The target, an ASCH domain-containing protein from Clostridium: MNHNMNLTEKYFRLLESGIKDIEVRLLDKKRSILKEGDTITFTNQNKEIVTKIIKISTFNSVIDLVDSVPLSRIGLSNLKSIATKEILDIYPKEKLNDHKILAIEIKKIST

The starting design, a 69-residue minibinder: SIEEIEEEIVDTRLMILELQEQIEEEKEKEGKETEEEKEERKKRIVQLEFKKDQLMKLLGVLLKKKAEQ

In silico complex, binder last:
Amino acid sequence: MNHNMNLTEKYFRLLESGIKDIEVRLLDKKRSILKEGDTITFTNQNKEIVTKIIKISTFNSVIDLVDSVPLSRIGLSNLKSIATKEILDIYPKEKLNDHKILAIEIKKIST
Amino acid sequence: SIEEIEEEIVDTRLMILELQEQIEEEKEKEGKETEEEKEERKKRIVQLEFKKDQLMKLLGVLLKKKAEQ
């Protein structure tokens, strides 16, 4: 199955370069249907990158995520304190309390 | 390395202090507030307290890692 996701310019460029190969999202109803082997089409403006889901990991908290996942592969700071703040500035308390966090390892598809 | 962990501890403590200052500033706001403005201020305090709590948890993890070195 193919899924569509938008990325901001910063993260899209990191994916393009190969530095980023892990996507972080909240495990809500929309994301509950993601499965390993599915494809994700990442879009920024008029550009697309098609990827395959290699592995999905689930975390109970931001702290568990930043302690467990290589932060540069997500596109975050390598300093856990800064990466934690970056995530907390994106998601309010209610979202983080209501949802587990997905780390989605992806691989760009070559033709 | 122990030095990288100590740097992260310092950074984490500084972020916690900054958040505490922001919380105190929000609580000390005075003057005539509409009910809407008061409710928005309460929401901001809740988000700031949550961020501080998460960084305090990170600090605990870092301190444990330092002790294991």
């Amino acid at each position: 199955m193919n899924h569509n996701m938008n990325l901001t310019e910063k993260y899209f460029r990191l994916l393009e370069s190969g530095i980023k190969d892990i996507e972080v999202r909240l495990l809500d109803k929309k994301r509950s249907i993601l499965k390993e082997g599915d494809t994700i089409t990442f879009t920024n403006q008029n550009k697309e990158i098609v990827t395959k889901i290699i592995k999905i990991s689930t975390f109970n908290s931001v702290i568990d995520l930043v302690d467990s996942v290589p932060l540069s592969r997500i596109g975050l700071s390598n300093l856990k304190s800064i990466a934690t703040k970056e995530i907390l500035d994106i998601y309010p308390k209610e979202k983080l309390n209501d949802h587990k966090i997905l780390a989605i390892e992806i691989k760009k598809i070559s033709t | 390395s122990i030095e990288e962990i100590e740097e992260e501890i310092v950074d984490t403590r500084l972020m916690i202090l900054e958040l505490q200052e922001q919380i105190e500033e929000e609580k000390e706001k005075e003057g005539k507030e509409t009910e809407e403005e008061k409710e928005e201020r309460k929401k901001r305090i809740v988000q700031l307290e949550f961020k501080k709590d998460q960084l305090m948890k990170l600090l605990g993890v870092l301190l444990k890692k330092k002790a294991e070195q």

The site covered the target's helices and loops from N78 to N97, together with I63 and D67. The binder's first helix lay against target L79 to I82, while its second ran from target P92 and K93, past L88 and T84, to D67. All structures and outcomes here came from a structure prediction model, so real binding may differ.

The first variant carried L62F, in helix 2, and was expected to be a much stronger binder than the start. Leucine had made no consistent contact, whereas phenylalanine packed against target K80, probably because the ring could reach the hydrocarbon part of the lysine. Binder L58 shifted from target K80 to T84, binder E7 met target L79, and binder E8 gained a hydrogen bond to target S81. This became the parent, the design on which further edits were made.

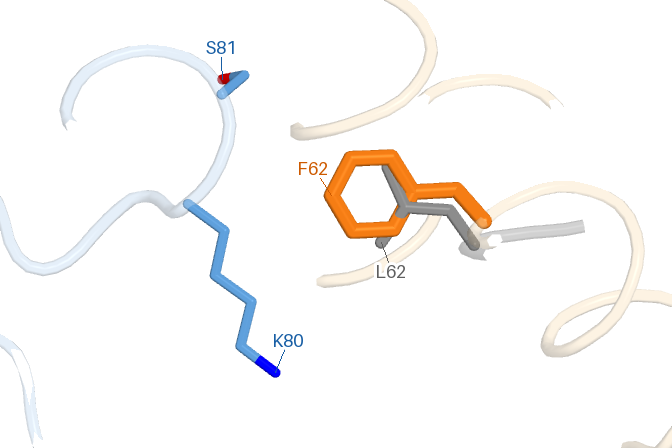
L62F beside target K80 and S81, with the old side chain gray, the new one orange and target residues blue. Throughout, dashed lines are the polar contacts of just the one model drawn; the text follows the consensus of the predictions, so the two can differ.

Pairing M15F in helix 1 with Q47N in helix 2 gave a much weaker predicted binder, and the parent stayed. F15 touched target S81, I82 and K85, just as methionine had. The shorter N47 still reached target P92 and the K93 backbone but lost the hydrogen bond to E94. That loss may have mattered, though neither edit could be blamed alone.

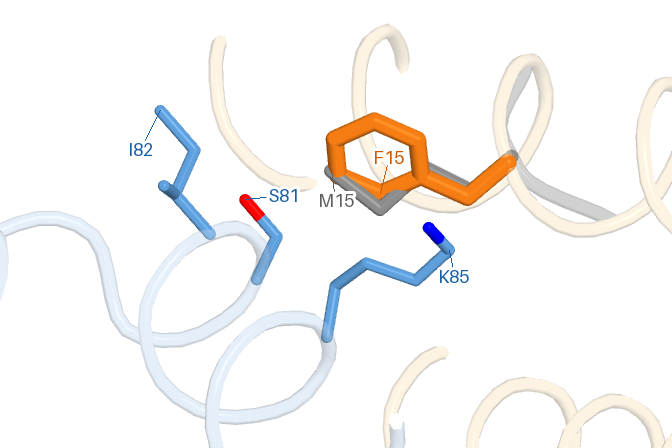
M15F beside target S81, I82 and K85.

With Q47E, F50L and K57T, all in helix 2, the design was expected to be a far weaker binder. In the parent, Q47 had engaged target P92, K93 and E94, F50 had rested on target K93 and L96, and K57 on target I63. The variant could not be placed reliably on the target, leaving no new contacts to interpret, and it was dropped.

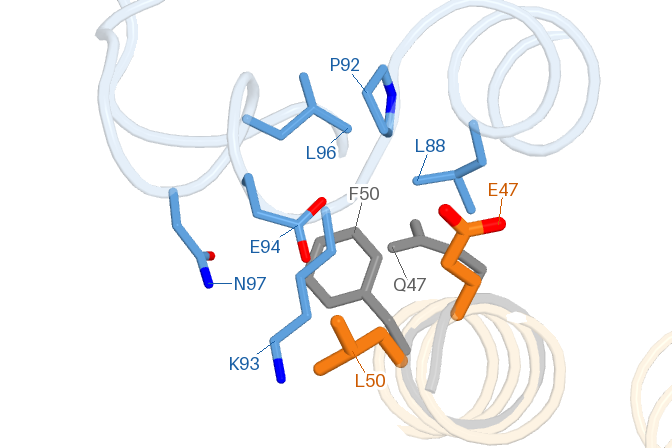
Q47E and F50L overlaid on the parent's pose, near target P92, K93, E94 and L96.

E8Q, in helix 1, was also predicted to make a much weaker binder and was discarded. E8 had lain against target L79 and K80, hydrogen bonding to the K80 and S81 backbone and the S81 side chain. With glutamine, the binding arrangement became uncertain. The two residues are nearly the same size, which suggests that this spot needed a carboxylate, with both oxygens able to accept hydrogen bonds.

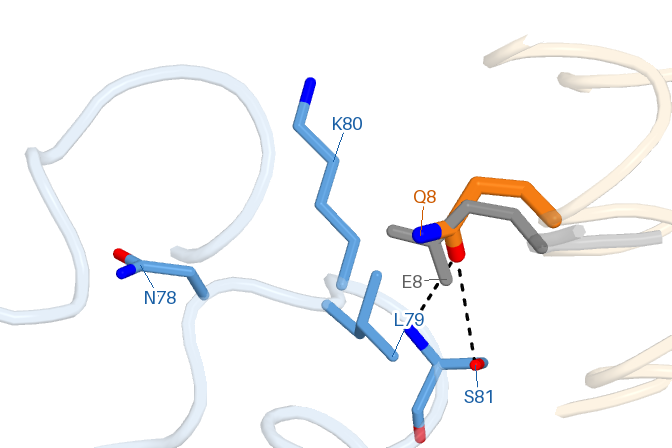
E8Q near target L79, K80 and S81.

V61M and K65R, toward the end of helix 2, together produced a stronger expected binder. Valine had only grazed target I63, while the longer methionine packed against target D67. Arginine preserved lysine's salt bridge to D67 and its proximity to the like charge of target K80. The added packing was a plausible cause, although the edits were not separated. Both entered the parent.

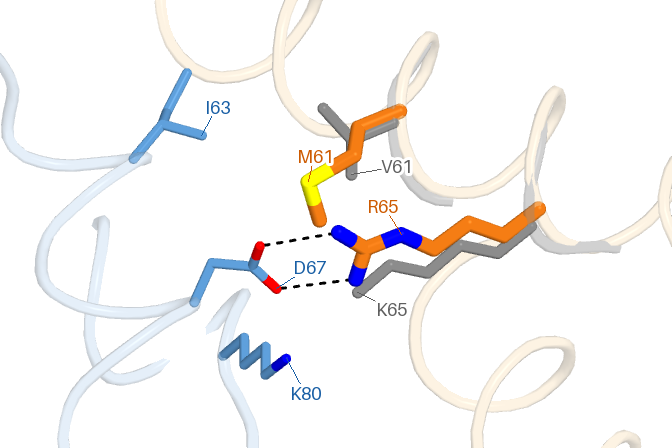
K65R and V61M with target I63, D67 and K80.

The variant combining E7Y and L19F in helix 1 with F50W was expected to be a weaker binder. Y7 kept the contact with target L79, but F19 only brushed target K85, where leucine had packed. W50 added target L88 and N97 to K93 and L96, and binder D11 gained a hydrogen bond to target S81. These mostly richer contacts did not explain the decline, and none of the edits was kept.

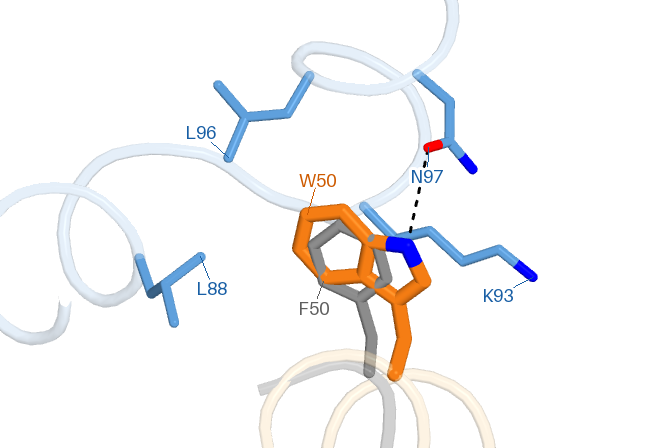
F50W among target L88, K93, L96 and N97.

D11M and T12S in helix 1, with K51Q in helix 2, yielded a stronger predicted binder. D11 had hardly reached the target, whereas methionine settled onto its L79, S81 and I82, a largely nonpolar patch suited to a greasy side chain. Position 12 stayed marginal. Q51 traded a salt bridge with target D89 for hydrogen bonds to D89 and the L88 backbone, and packed against K85 as well as L88. Nearby, binder Q47 exchanged its bond to target E94 for bonds to the L88 and Y91 backbone, and binder F50 gained target L88. The credit could not be divided, and all three edits were carried forward.

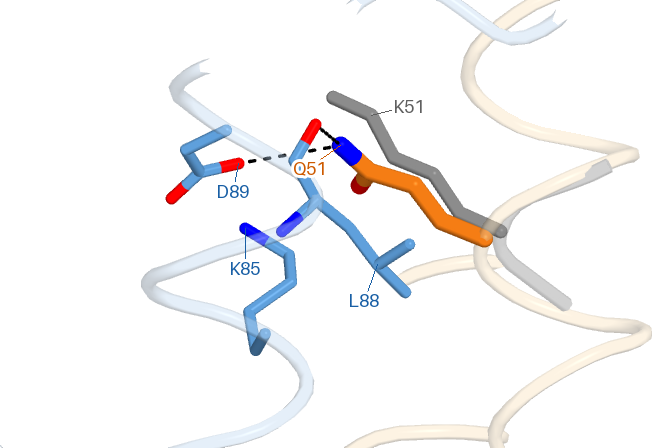
K51Q beside target K85, L88 and D89.

Tried alone on this parent, M15F was expected to be about as strong a binder. The ring covered the same target residues as methionine, S81, I82 and K85, while binder M11 lost target S81 and binder Q51 lost target K85. The extra bulk apparently offered nothing, so M15 remained.

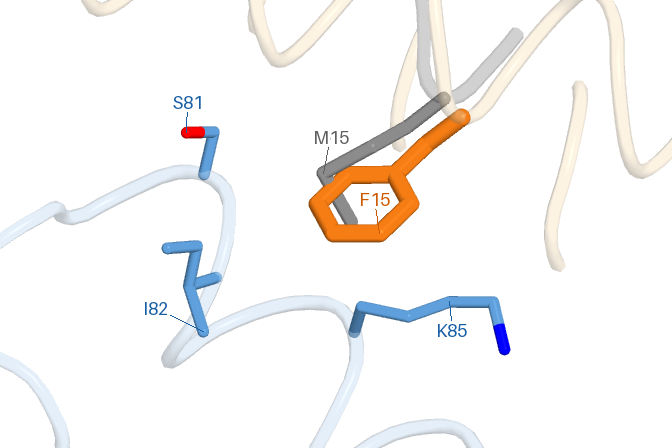
M15F against target S81, I82 and K85.

A much weaker binder was predicted for F50L with Q51L, and the parent stood. L50 held only target K93, giving up L88 and L96. L51 packed against target T84, K85 and L88, but had no way to replace glutamine's hydrogen bonds. Binder M11 and L19 lost contacts too, so the damage may have spread to helix 1.

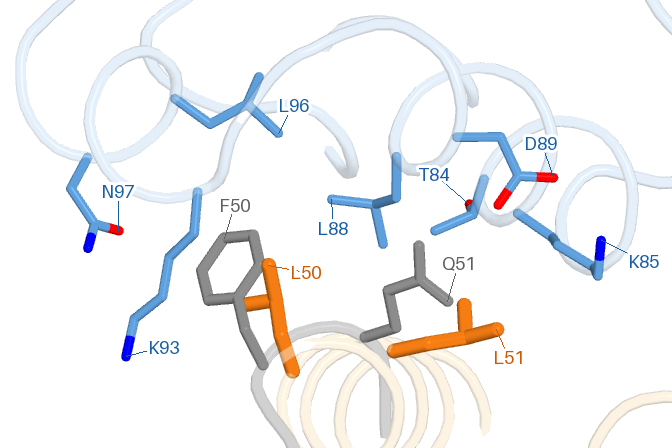
Q51L and F50L near target T84, K85, L88, D89, K93 and L96.

E8Y was expected to give a far weaker binder and was set aside. No dependable complex emerged. A bulky phenol presumably could not reproduce glutamate's hydrogen bonds to target K80 and S81, in keeping with E8Q.

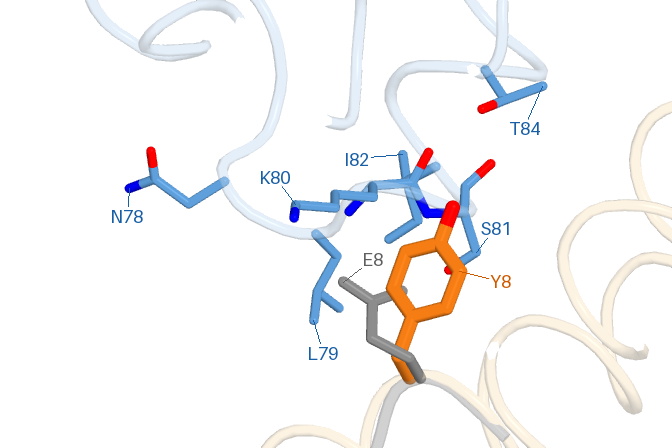
E8Y overlaid on the parent's pose, near target L79, K80 and S81.

The combination of Q47M, Q51K and M61V came out as a weaker predicted binder and was not retained. M47 made no stable contact where glutamine had bonded to the backbone of target L88, Y91 and K93. K51 recovered the salt bridge to target D89 but lost the L88 backbone bond, and V61 fell short of target D67. Any of these losses could have contributed.

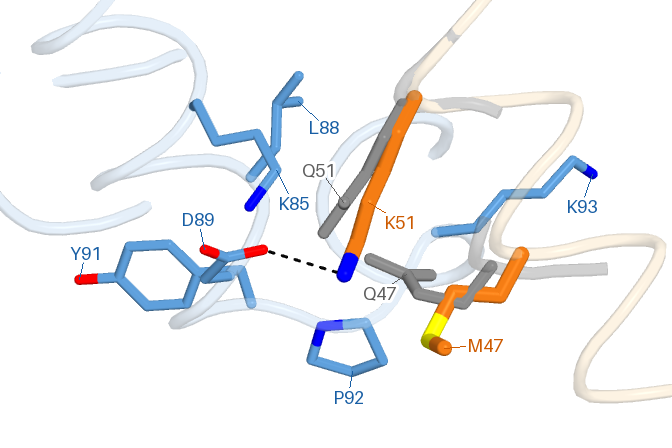
Q51K and Q47M with target L88, D89, Y91, P92 and K93.

Q47N by itself left the expected binding strength about unchanged, and Q47 stayed. Asparagine retained target P92 and the K93 backbone bond but not the bonds to L88 and Y91, while binder Q51 gained a possibly compensating bond to target K85. Thus M15F and Q47N were each tolerated here, although together they had fared badly on an earlier parent. Either the pairing or the background could have made the difference.

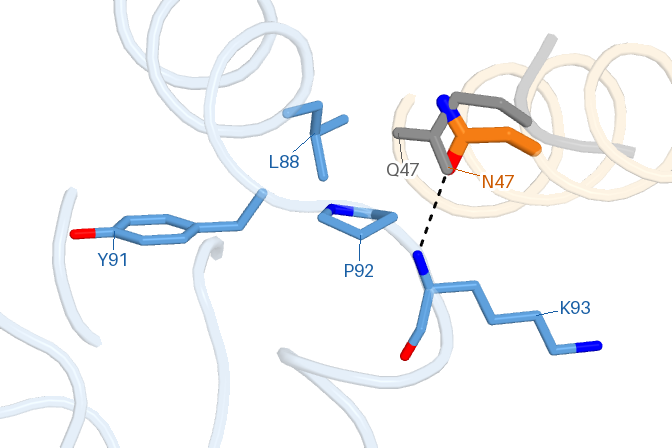
Q47N beside target L88, Y91, P92 and K93.

E8D, M61Q and F62Q together were expected to make a much weaker binder and were dropped. The variant had no trustworthy placement. Aspartate shortened the carboxylate's reach toward target K80 and S81, and polar amides replaced the side chains that had packed against target D67 and K80. The cost of each edit remained unknown.

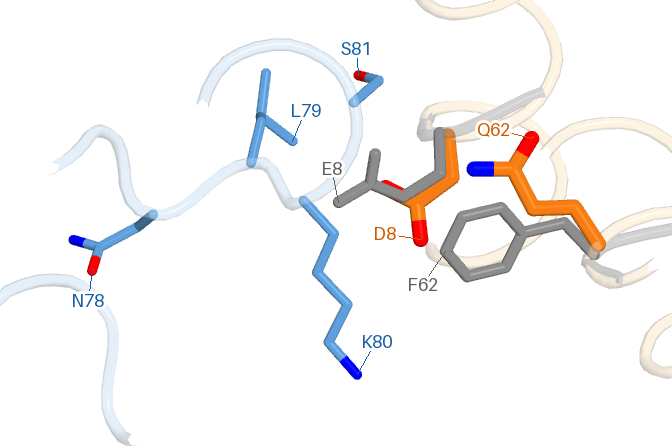
E8D and F62Q overlaid on the parent's pose, near target L79, K80 and S81.

For F50L, Q51R and F62E, the prediction was again a far weaker binder, and the parent was kept. With the complex unresolved, only the old contacts offered clues. The edits removed the ring lying on target L88, K93 and L96, the amide bonded to L88 and D89, and the ring on K80.

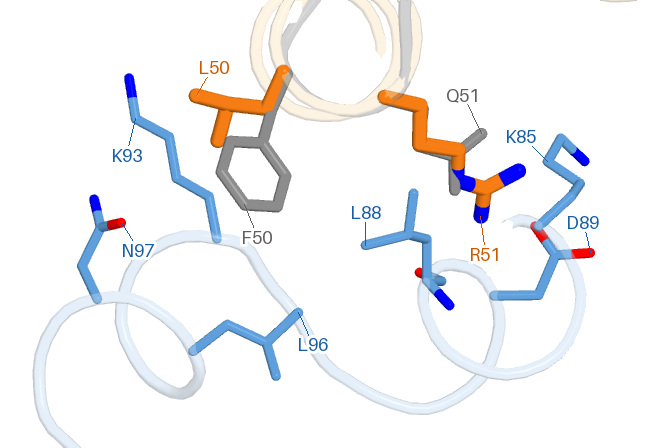
Q51R and F50L overlaid on the parent's pose, near target K85, L88, D89, K93 and L96.

The single edit Q51Y was expected to be a weaker binder than the parent, which kept its glutamine. Tyrosine preserved the packing against target K85 and L88 and the hydrogen bonds to L88 and D89, even adding packing on D89. Binder L19 lost target K85, perhaps displaced by the larger ring, but the contacts gave no clear explanation.

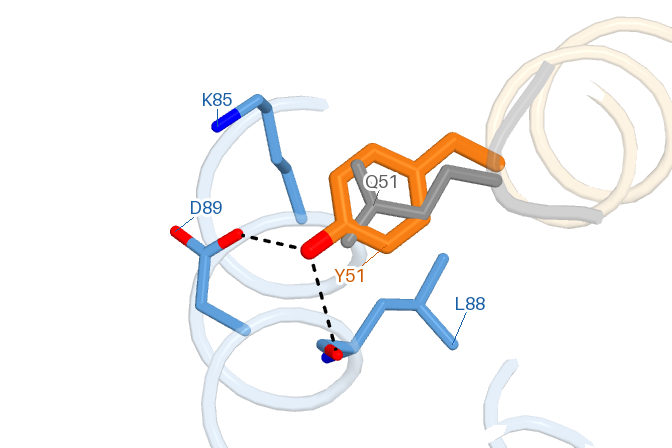
Q51Y beside target K85, L88 and D89.

L55I with L58A, midway along helix 2, led to a much weaker predicted binder and was discarded. L55 had rested on target T84, and L58 on target I63 and S81, but the variant could not be positioned with confidence. Alanine may have left a gap in the middle of the interface, though isoleucine's different branching could also have hurt.

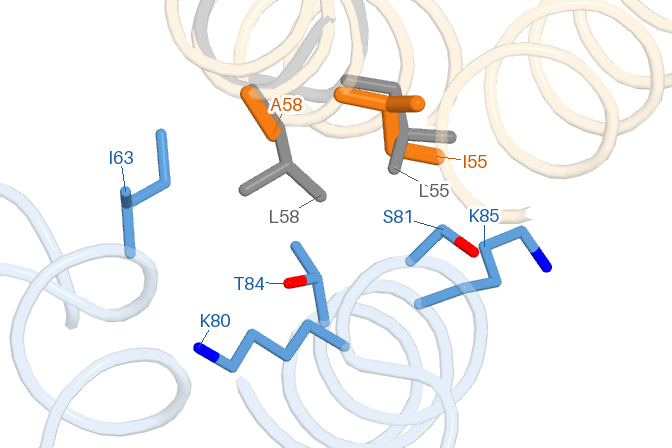
L58A and L55I overlaid on the parent's pose, near target I63, S81 and T84.

A weaker binder was expected from V46I plus F62D, both in helix 2, and neither was adopted. Position 46 only skimmed target K93 with either residue. D62 lost the ring's contact with target K80 and formed no salt bridge in return, suggesting that packing served better there than a short side chain of opposite charge.

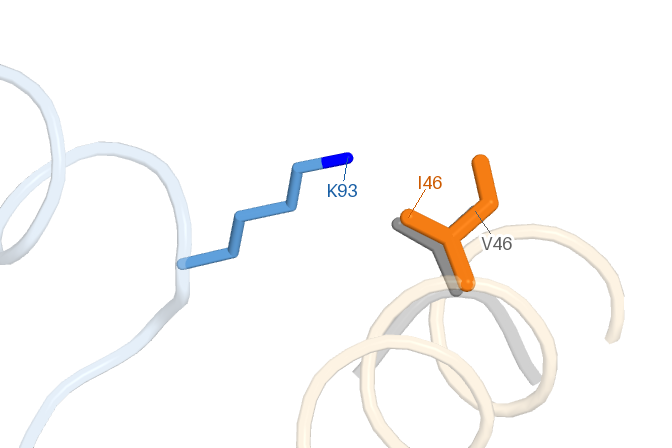
V46I near target K93.

With L58I, the design was predicted to bind about as well as the parent, so leucine stayed. Isoleucine kept the contacts with target I63 and S81, while binder K57 gained target I63 and binder M11 lost target S81. Either shape of this nonpolar side chain seemed to fit.

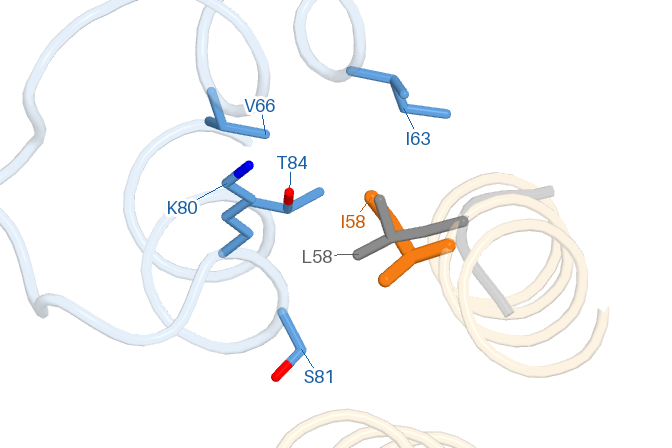
L58I among target I63, V66, K80, S81 and T84.

The best design carried D11M, T12S, K51Q, V61M, L62F and K65R, and was expected to be a much stronger binder than the start, with a confidently predicted interface: SIEEIEEEIVMSRLMILELQEQIEEEKEKEGKETEEEKEERKKRIVQLEFQKDQLMKLLGMFLKRKAEQ

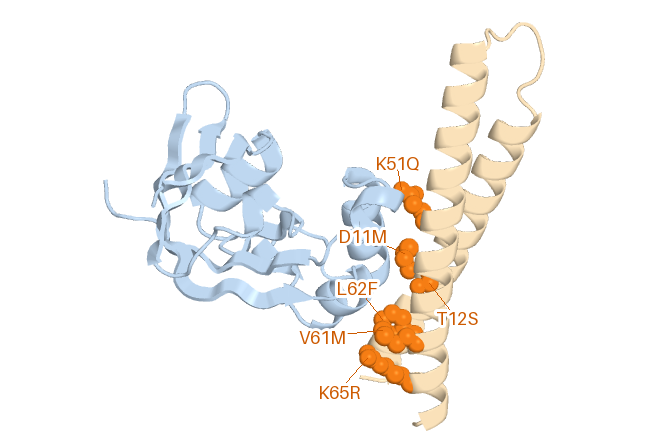
The final complex, with the target pale blue, the binder pale orange and side chains that differ from the start as orange spheres.

On binder helix 1, the predictions favored glutamate at 8 to hydrogen bond with target K80 and S81, alongside nonpolar M11, M15 and L19 covering target L79, I82 and K85. On helix 2, they favored amides at 47 and 51 to bond with the target backbone between L88 and K93, F50 over target L88, K93 and L96, and leucine-sized side chains at 55 and 58 against target T84, I63 and S81. F62 on target K80 was the clearest single gain, with M61 and R65 engaging target D67 beside it. Phenylalanine at 15, asparagine at 47 and isoleucine at 58 were each tolerated alone.

The predictions argued most directly against replacing binder E8 or putting tyrosine at 51. Variants that changed F50, made 62 polar, put methionine at 47 or cut 58 down to alanine also fared worse, though always in company with other edits.